# Design review: an antibody Fv against the DprA winged helix domain

The starting design is an antibody Fv whose heavy chain (HC) and light chain (LC) sit across a largely helical face of a DprA winged helix domain-containing protein. All structures and binding outcomes here are computed, not measured.

Target: MLKHEDMTTSAACVLETVPLHDWASVSDISTLTGLSAPRCQLLLTQFCLAGLMESRDGDTFFKRCP

Starting design: VH: QVQLQQPGTELVNPGASLKMSCKTSGYTFTFNFMHWVKQTPGQGLEWIGAIFTYNSVSSYSQKFKGKATLTTDTSSSTAYMQLSSLTSEDSAVYYCARVNEDALYYWGQGTSVTVSS VL: QIVLTQSPSSLAVSVGEKVTLSCKSSQSLLDSNGKDNLLAWYQQKSGRSPKLLLHWGSTRASGVPDRFTGSGSGTDFTLTISSVKAEDLAVYYCQQARQAPLTFGGGTKLEIK

This is the structural model for those sequences.
Amino acid sequence: MLKHEDMTTSAACVLETVPLHDWASVSDISTLTGLSAPRCQLLLTQFCLAGLMESRDGDTFFKRCP
Amino acid sequence: QVQLQQPGTELVNPGASLKMSCKTSGYTFTFNFMHWVKQTPGQGLEWIGAIFTYNSVSSYSQKFKGKATLTTDTSSSTAYMQLSSLTSEDSAVYYCARVNEDALYYWGQGTSVTVSS
Amino acid sequence: QIVLTQSPSSLAVSVGEKVTLSCKSSQSLLDSNGKDNLLAWYQQKSGRSPKLLLHWGSTRASGVPDRFTGSGSGTDFTLTISSVKAEDLAVYYCQQARQAPLTFGGGTKLEIK
């Protein structure tokens, strides 16, 4: 029986990993966090909705908002 | 176990406002996202918006800007949606929903809103 | 905004038949590495909340029977039910999370003859 993990830990990891002063790809964040690319994509989209990140190129690259 | 509890039915007058709740349990409320979805009878699902419980920042689809307002209360682990200036077009079922890392996996039972004539 | 178009809007089939439901996206749903699709499928029975069937285009959620399969990539996606059961009476929705705002398809109503 698969358990669903607490997304709070994954979300904190992604937030800490995304740079303030440069754009990072989903692949970069996936490699650094160990989360799969689609999980990173979903978290990053939500962080943009929360005003904590900005994206460019159709949610392809991300950076943290100051 | 994760639960999202919503009131089942709300009857409201045109022109009024309605604030509906989504009480959560079984997970850490803060540092999480809550999504809201509208379903009109016989029509599809529509994403309304989302709120991040840590900073209370919300975003809305264009259709619902000015109609819906999302808030949270961390002390009661409850998310809220307020609908303003109600018309018959707001009669619908409204869901709160949360992702499980993969997709919207956890859904409330839905609040059926009827805006009386 | 990414528009998802589902077809057919409704259909009726007999128990045991194979059904194929279509979801077409106005833009690619592949993640930025081009490997996985941010596309989910939901089943909704009358009077109930949507239930996640598949995520990432083809990965079954926990507890979903293997008669439900997903295929396609990029812009064209298919949900297949290999041998329909009476309990599969529902509306089926696709939903994308590739890009905000999140959007759903219009749904396909599956009826059992």
């Amino acid at each position: 029986m698969l358990k669903h993990e607490d997304m709070t830990t994954s979300a904190a990891c992604v937030l800490e990993t995304v740079p303030l002063h440069d754009w990072a790809s989903v692949s970069d964040i996936s490699t650094l966090t160990g989360l799969s690319a689609p999980r990173c994509q979903l978290l990053l989209t939500q962080f943009c909705l929360a005003g904590l990140m900005e994206s460019r190129d159709g949610d392809t690259f991300f950076k943290r908002c100051p | 176990q994760v639960q999202l509890q919503q009131p089942g039915t709300e009857l409201v007058n045109p022109g009024a406002s309605l604030k509906m709740s989504c009480k959560t349990s079984g997970y850490t409320f803060t540092f999480n996202f809550m999504h809201w979805v509208k379903q009109t009878p016989g029509q599809g699902l529509e994403w309304i918006g989302a709120i991040f419980t840590y900073n209370s920042v919300s975003s809305y689809s264009q259709k619902f800007k000015g109609k819906a307002t999302l808030t949270t209360d961390t002390s009661s682990s409850t998310a809220y949606m307020q609908l303003s200036s109600l018309t018959s077009e707001d009669s619908a079922v409204y869901y709160c929903a949360r992702v499980n890392e993969d997709a919207l996996y956890y859904w409330g039972q839905g609040t059926s809103v009827t805006v009386s004539s | 905004q990414i528009v998802l178009t589902q077809s057919p809007s409704s259909l009726a089939v007999s128990v045991g038949e194979k059904v194929t439901l279509s979801c077409k996206s106005s833009q690619s749903l592949l993640d930025s590495n081009g490997k996985d699709n941010l596309l989910a499928w939901y089943q909704q029975k009358s009077g109930r909340s949507p239930k996640l069937l598949l995520h990432w285009g083809s990965t079954r959620a926990s507890g979903v029977p293997d008669r439900f399969t997903g295929s396609g990539s990029g812009t064209d996606f298919t949900l297949t039910i290999s041998s329909v059961k009476a309990e599969d009476l529902a509306v089926y929705y696709c939903q994308q999370a590739r890009q905000a705002p999140l959007t759903f398809g219009g749904g396909t109503k599956l009826e059992i003859k």

Numbering is sequential along each chain. Binder residues carry HC or LC; unprefixed residues are the target's. The HC loops cover M7, T8 and the helix from R39 to A50, while the LC loops reach V26, S27, P38, Q41 and G58.

## HC V to Q at position 57; LC D to E at 31, L to F at 38, R to W at 98

Predicted binding is far weaker for this candidate. Originally HC V57 touches A50, LC L38 meets P38 and Q41, and LC R98 hydrogen-bonds to the G58 backbone. No reliable pose emerges to show which mutation matters.

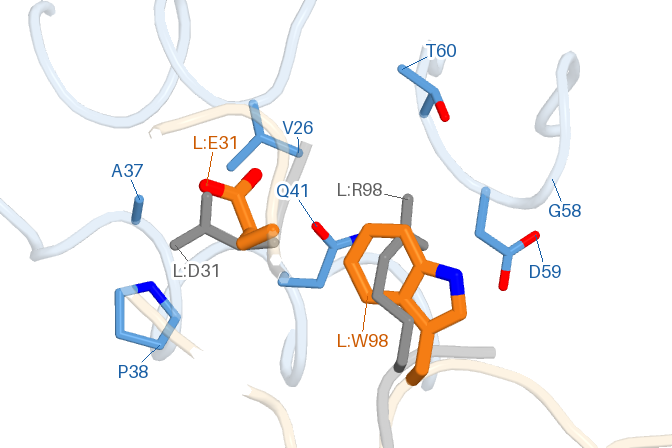
LC R to W at 98 and D to E at 31, overlaid on the earlier pose near P38, Q41 and G58 (old side chains gray, new orange, target blue). In every panel, a dashed line is a polar contact in that particular model; the text goes by what most predictions agree on, which may be fewer bonds.

## HC E to D at position 101; LC L to Y at 38

The calculation strongly disfavors this pair. It shortens the CDR-H3 side chain salt-bridged to R39 and enlarges a CDR-L1 residue beside P38. Either could disturb the fit, but the new placement is uncertain.

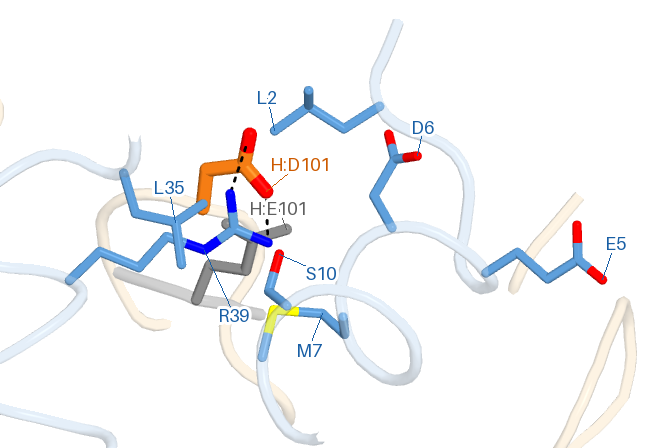
HC E to D at 101, near M7 and R39.

## HC E to D at position 101; LC D to N at 36

The modelled interaction gets weaker. LC N36 keeps the P38 contact, but HC D101 loses M7 and the R39 salt bridge, suggesting that aspartate's reach is too short.

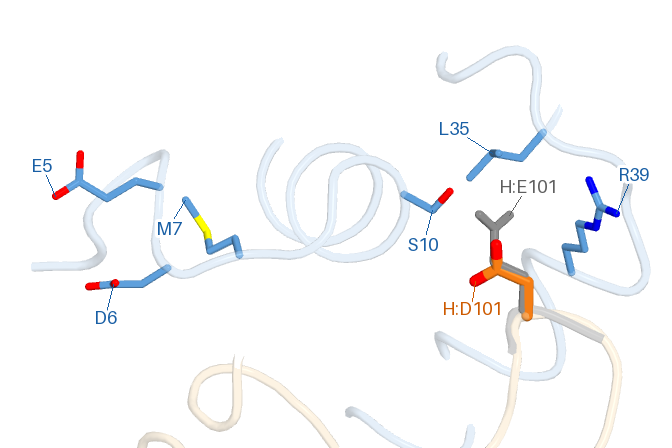
HC E to D at 101, with D6, M7 and R39.

## HC F to L at position 33; LC D to I at 31

The predicted effect is positive, and this becomes the best design so far. In CDR-H1, leucine keeps Q46 and trades F47 for L49 and A50. In CDR-L1, isoleucine rests against A37, P38 and Q41, which aspartate only grazed; a nonpolar side chain plausibly suits alanine and proline better. The binder shifts, bringing HC F31 onto M7, Q46 and F47. Neither mutation can be credited alone.

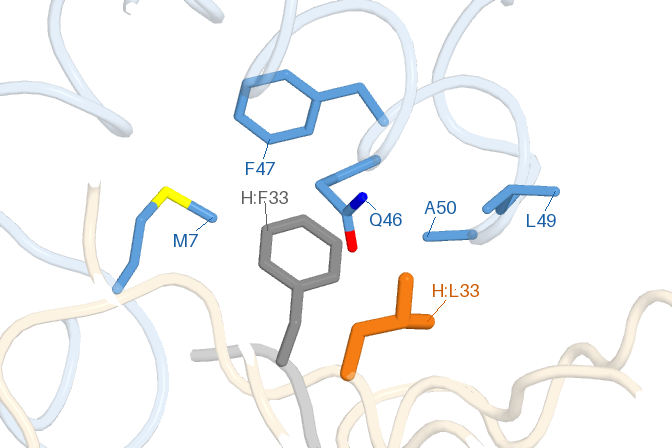
HC F to L at 33, among Q46, F47, L49 and A50.

## HC F to Q at position 29, H to M at 35, V to H at 99; LC R to E at 98

These mutations are predicted to be very harmful, and no dependable pose results. They remove side chains that hydrogen-bond to Q46 (HC H35) and to G58, D59 and T60 (LC R98). Glutamate might also repel D59.

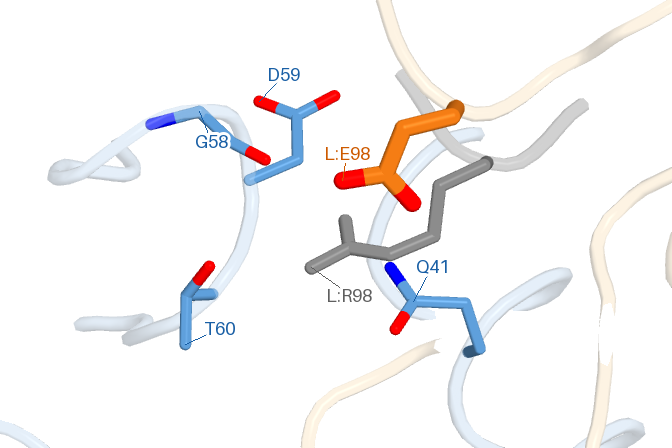
LC R to E at 98, overlaid on the earlier pose beside G58, D59 and T60.

## HC E to D at position 101; LC L to Y at 38, R to L at 98, Q to R at 99

The modelled interaction gets much weaker. The Fv docks differently, with LC Y38 hydrogen-bonding to T45 and D59. Those bonds apparently cannot replace the HC E101 salt bridge and CDR-L3's hold on G58 through T60.

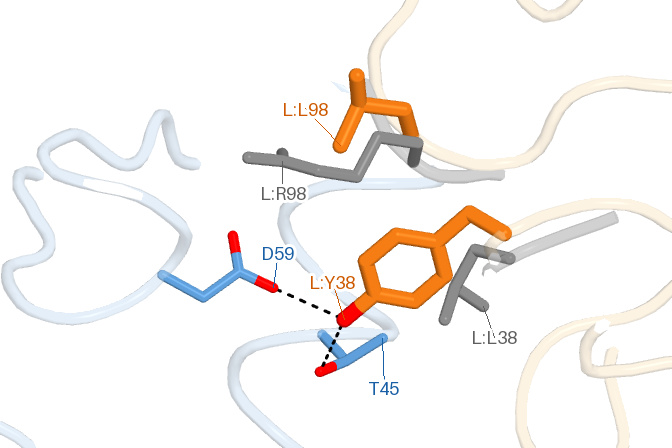
LC L to Y at 38 and R to L at 98, with T45 and D59, the old binder overlaid on the new pose.

## HC F to R at position 31, N to Q at 55

The predicted effect is strongly negative, with no trustworthy pose. Arginine would put a charge among M7, F47, A50 and L52, where phenylalanine nestles. In CDR-H2, glutamine may be too long to preserve the hydrogen bond to the A50 backbone.

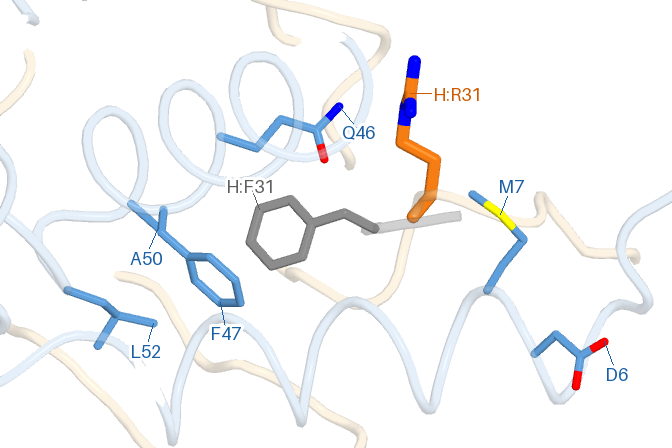
HC F to R at 31, near M7, F47 and L52.

## HC F to L at position 52, Y to F at 106

This candidate is heavily disfavored by the calculation. Leucine in CDR-H2 still touches A50 and L52, and HC position 106 has no stable target contact either way, so the contacts leave the drop unexplained.

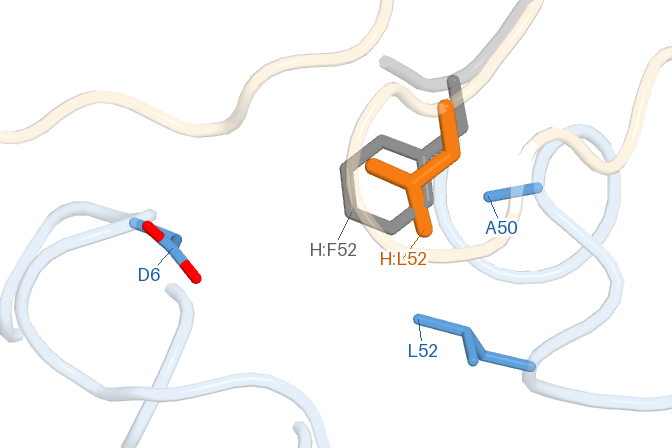
HC F to L at 52, beside A50 and L52.

## HC S to T at position 59, N to Y at 100, E to D at 101; LC R to W at 98

Predicted binding is much weaker, and the pose is unresolved. Polar links to L49, R39 and G58 through T60 are all at risk together, so no single cause stands out.

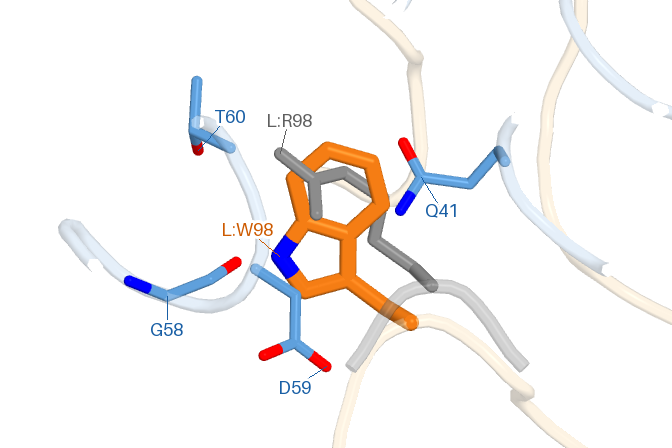
LC R to W at 98, overlaid on the earlier pose near G58, D59 and T60.

## HC V to I at position 99, E to H at 101

These CDR-H3 mutations have a large negative predicted effect. Isoleucine retains L42 and Q46, while histidine touches M7 and R39 without a salt bridge. The pose shifts and HC F31 leaves M7, Q46 and F47, which may contribute.

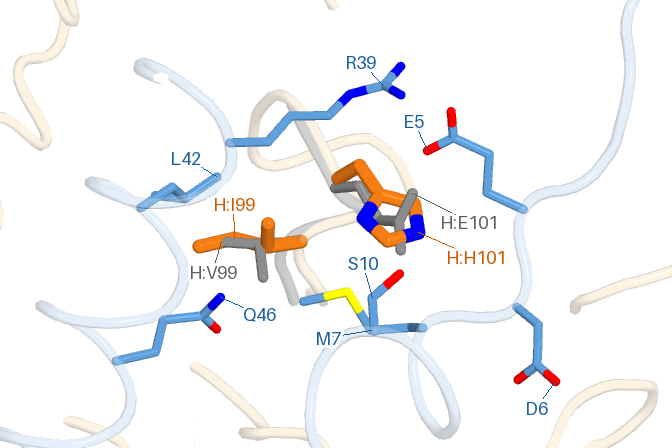
HC E to H at 101 and V to I at 99, with R39, L42 and Q46.

## HC T to R at position 30; LC S to E at 32, D to N at 36, A to G at 97

Predicted binding is stronger, and all four mutations carry forward. Where threonine only brushed D6, HC R30 forms a salt bridge, and the backbones of HC R30 and HC F31 hydrogen-bond to that of D6. LC E32 keeps the S27 hydrogen bonds and adds S25 and T60, while LC positions 36 and 97 change little. Charge pairing with D6 is a plausible contributor, though not tested alone.

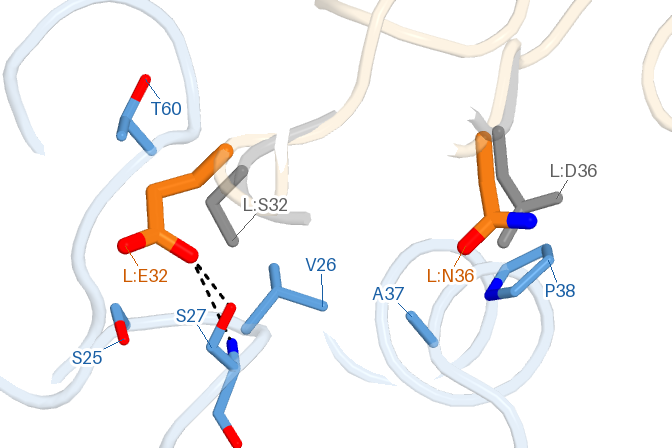
LC S to E at 32 and D to N at 36, near S25, S27, P38 and T60.

## HC E to D at position 101; LC E to S at 32

Against the new best design so far, the modelled interaction gets far weaker. Aspartate again fails to salt-bridge R39, and serine gives up S25, T60 and one hydrogen bond to S27. Both shorter side chains appear to lack reach.

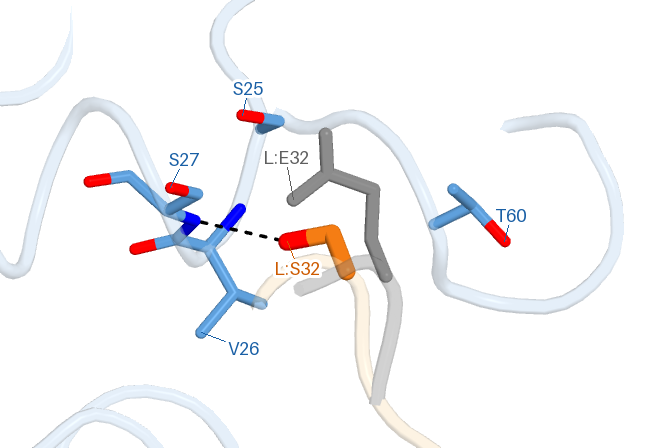
LC E to S at 32, beside S25, S27 and T60.

## HC L to F at position 33; LC E to S at 32

The calculation strongly disfavors these reversions. Phenylalanine regains F47, but the binder shifts, CDR-H1 loses contacts with D6, and LC S32 makes no hydrogen bond to S27. The larger ring may seat the Fv less well.

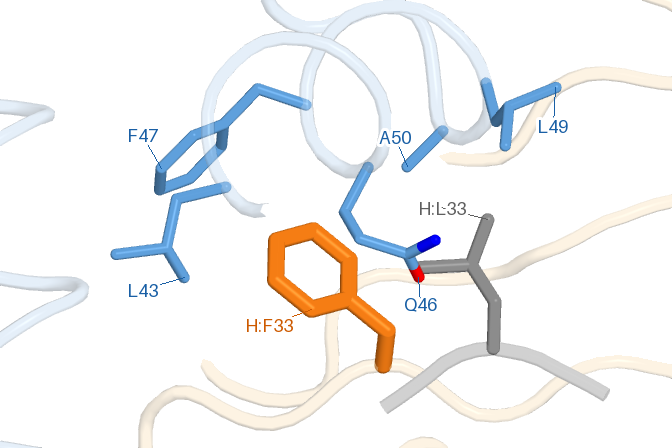
HC L to F at 33, with Q46, F47 and A50.

## HC R to T at position 30, L to F at 33, V to N at 57; LC E to S at 32

This combination is predicted to be very harmful. The pose moves, the D6 salt bridge and S27 hydrogen bonds disappear, and HC position 57 swaps A50 for L52. Extra packing by HC F33 seemingly cannot compensate.

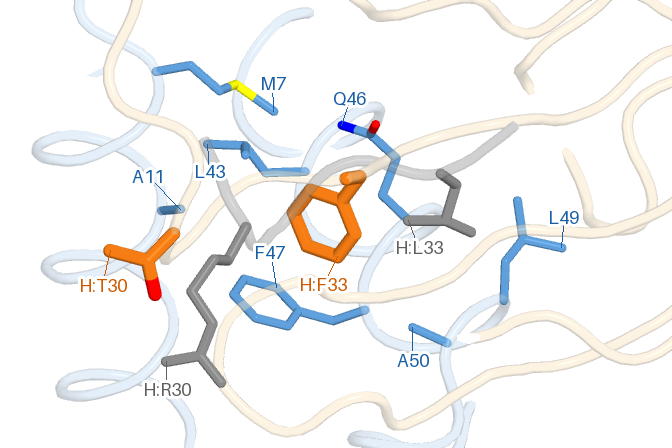
HC L to F at 33 and R to T at 30, with M7, Q46 and F47.

## HC L to F at position 33, E to D at 101; LC I to L at 31, N to D at 36

Predicted binding weakens sharply. The LC side chains keep their contacts except V26, but HC D101 lacks the R39 salt bridge. With HC F33 restored, the pose again shifts and D6 contacts are lost, a recurrence that points toward the ring.

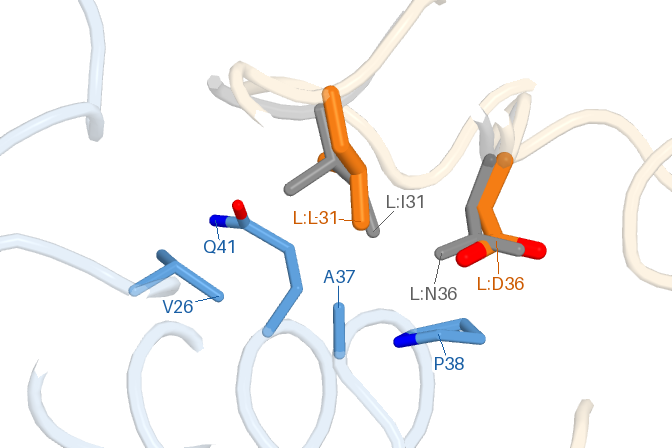
LC I to L at 31 and N to D at 36, near V26, A37 and P38.

## HC F to R at position 29, L to I at 33, N to D at 55, V to L at 99

The predicted effect is severely negative, and the complex has no convincing pose. Charges replace a ring lying against D6, M7 and T8 and an amide bonded to the A50 backbone, while both aliphatic swaps could disturb packing around Q46.

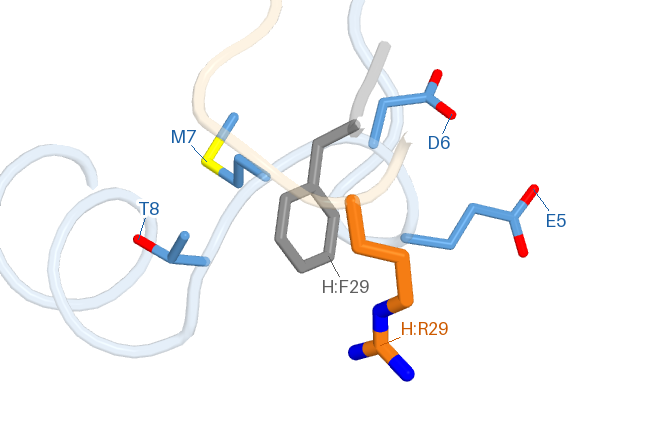
HC F to R at 29, beside D6, M7 and T8.

## LC N to K at position 36, R to Q at 98

The modelled interaction becomes much weaker. The Fv adopts another pose in which neither new side chain holds the target. Contact with P38 is lost at LC position 36, and glutamine probably cannot reproduce arginine's several hydrogen bonds to G58 through T60.

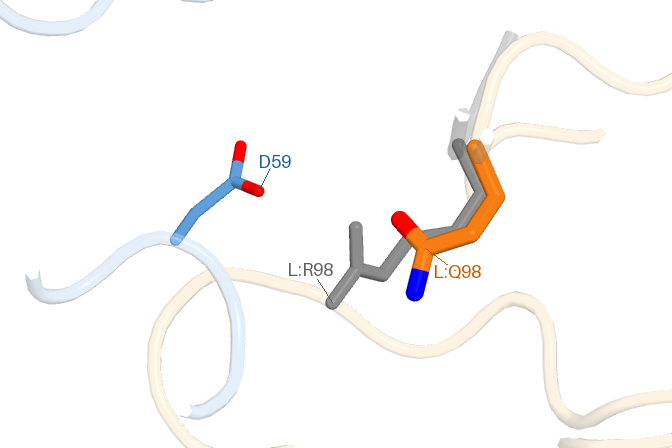
LC R to Q at 98, with D59, the old binder overlaid on the new pose.

## HC F to L at position 52; LC L to S at 30

This candidate is favored by the calculation, and both mutations are kept. HC L52 retains A50 but releases L2, and LC position 30 has no lasting target contact before or after. Elsewhere, HC E101 exchanges its R39 salt bridge for a hydrogen bond to T8, and LC N36 gains A37. The same HC mutation fared badly earlier, so its partner mutation or the changed background probably matters; the contacts do not settle which.

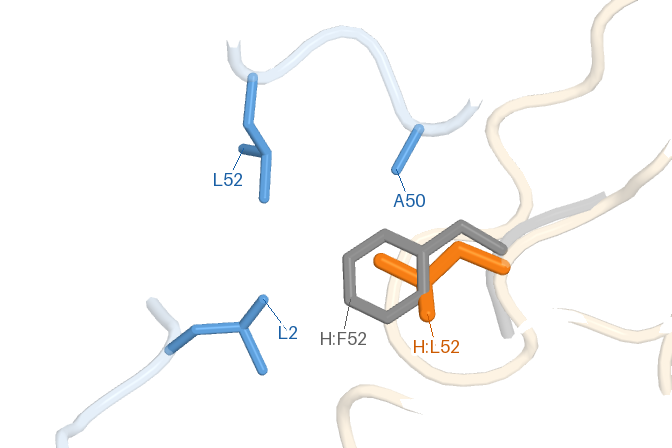
HC F to L at 52, with L2, A50 and L52.

## The resulting design and what the target wants

That last candidate is the best overall, with far stronger predicted binding than the start.

Final design: VH: QVQLQQPGTELVNPGASLKMSCKTSGYTFRFNLMHWVKQTPGQGLEWIGAILTYNSVSSYSQKFKGKATLTTDTSSSTAYMQLSSLTSEDSAVYYCARVNEDALYYWGQGTSVTVSS VL: QIVLTQSPSSLAVSVGEKVTLSCKSSQSLSIENGKNNLLAWYQQKSGRSPKLLLHWGSTRASGVPDRFTGSGSGTDFTLTISSVKAEDLAVYYCQQGRQAPLTFGGGTKLEIK

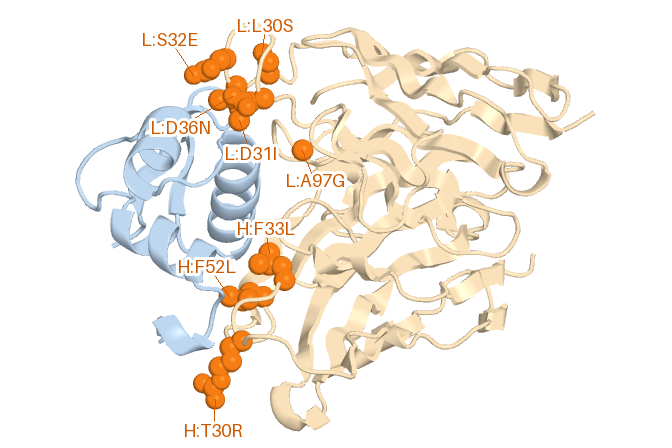
The final complex, target pale blue and binder pale orange, with side chains that differ from the start as orange spheres.

The predictions favor nonpolar packing along the A37 to A50 helix: an aromatic HC F31 against M7, F47 and L52, leucine at HC 33 beside Q46 and L49, HC V99 on L42, and aliphatic LC I31 and LC L38 near A37 and P38.

They also favor polar anchors around that core: HC R30 at D6, HC H35 at Q46, HC D102 paired with R39, and LC R98 bonded to G58 through T60. Glutamate is preferred at HC 101, perhaps for its reach, since its salt bridge is absent from the best design.

Disfavored candidates include all those that shorten HC E101, replace LC R98, restore HC F33, put a ring at LC 38, or put arginine at HC 29 or 31. Each of these came with other mutations, so the repeated patterns are the firmest guide to what to avoid.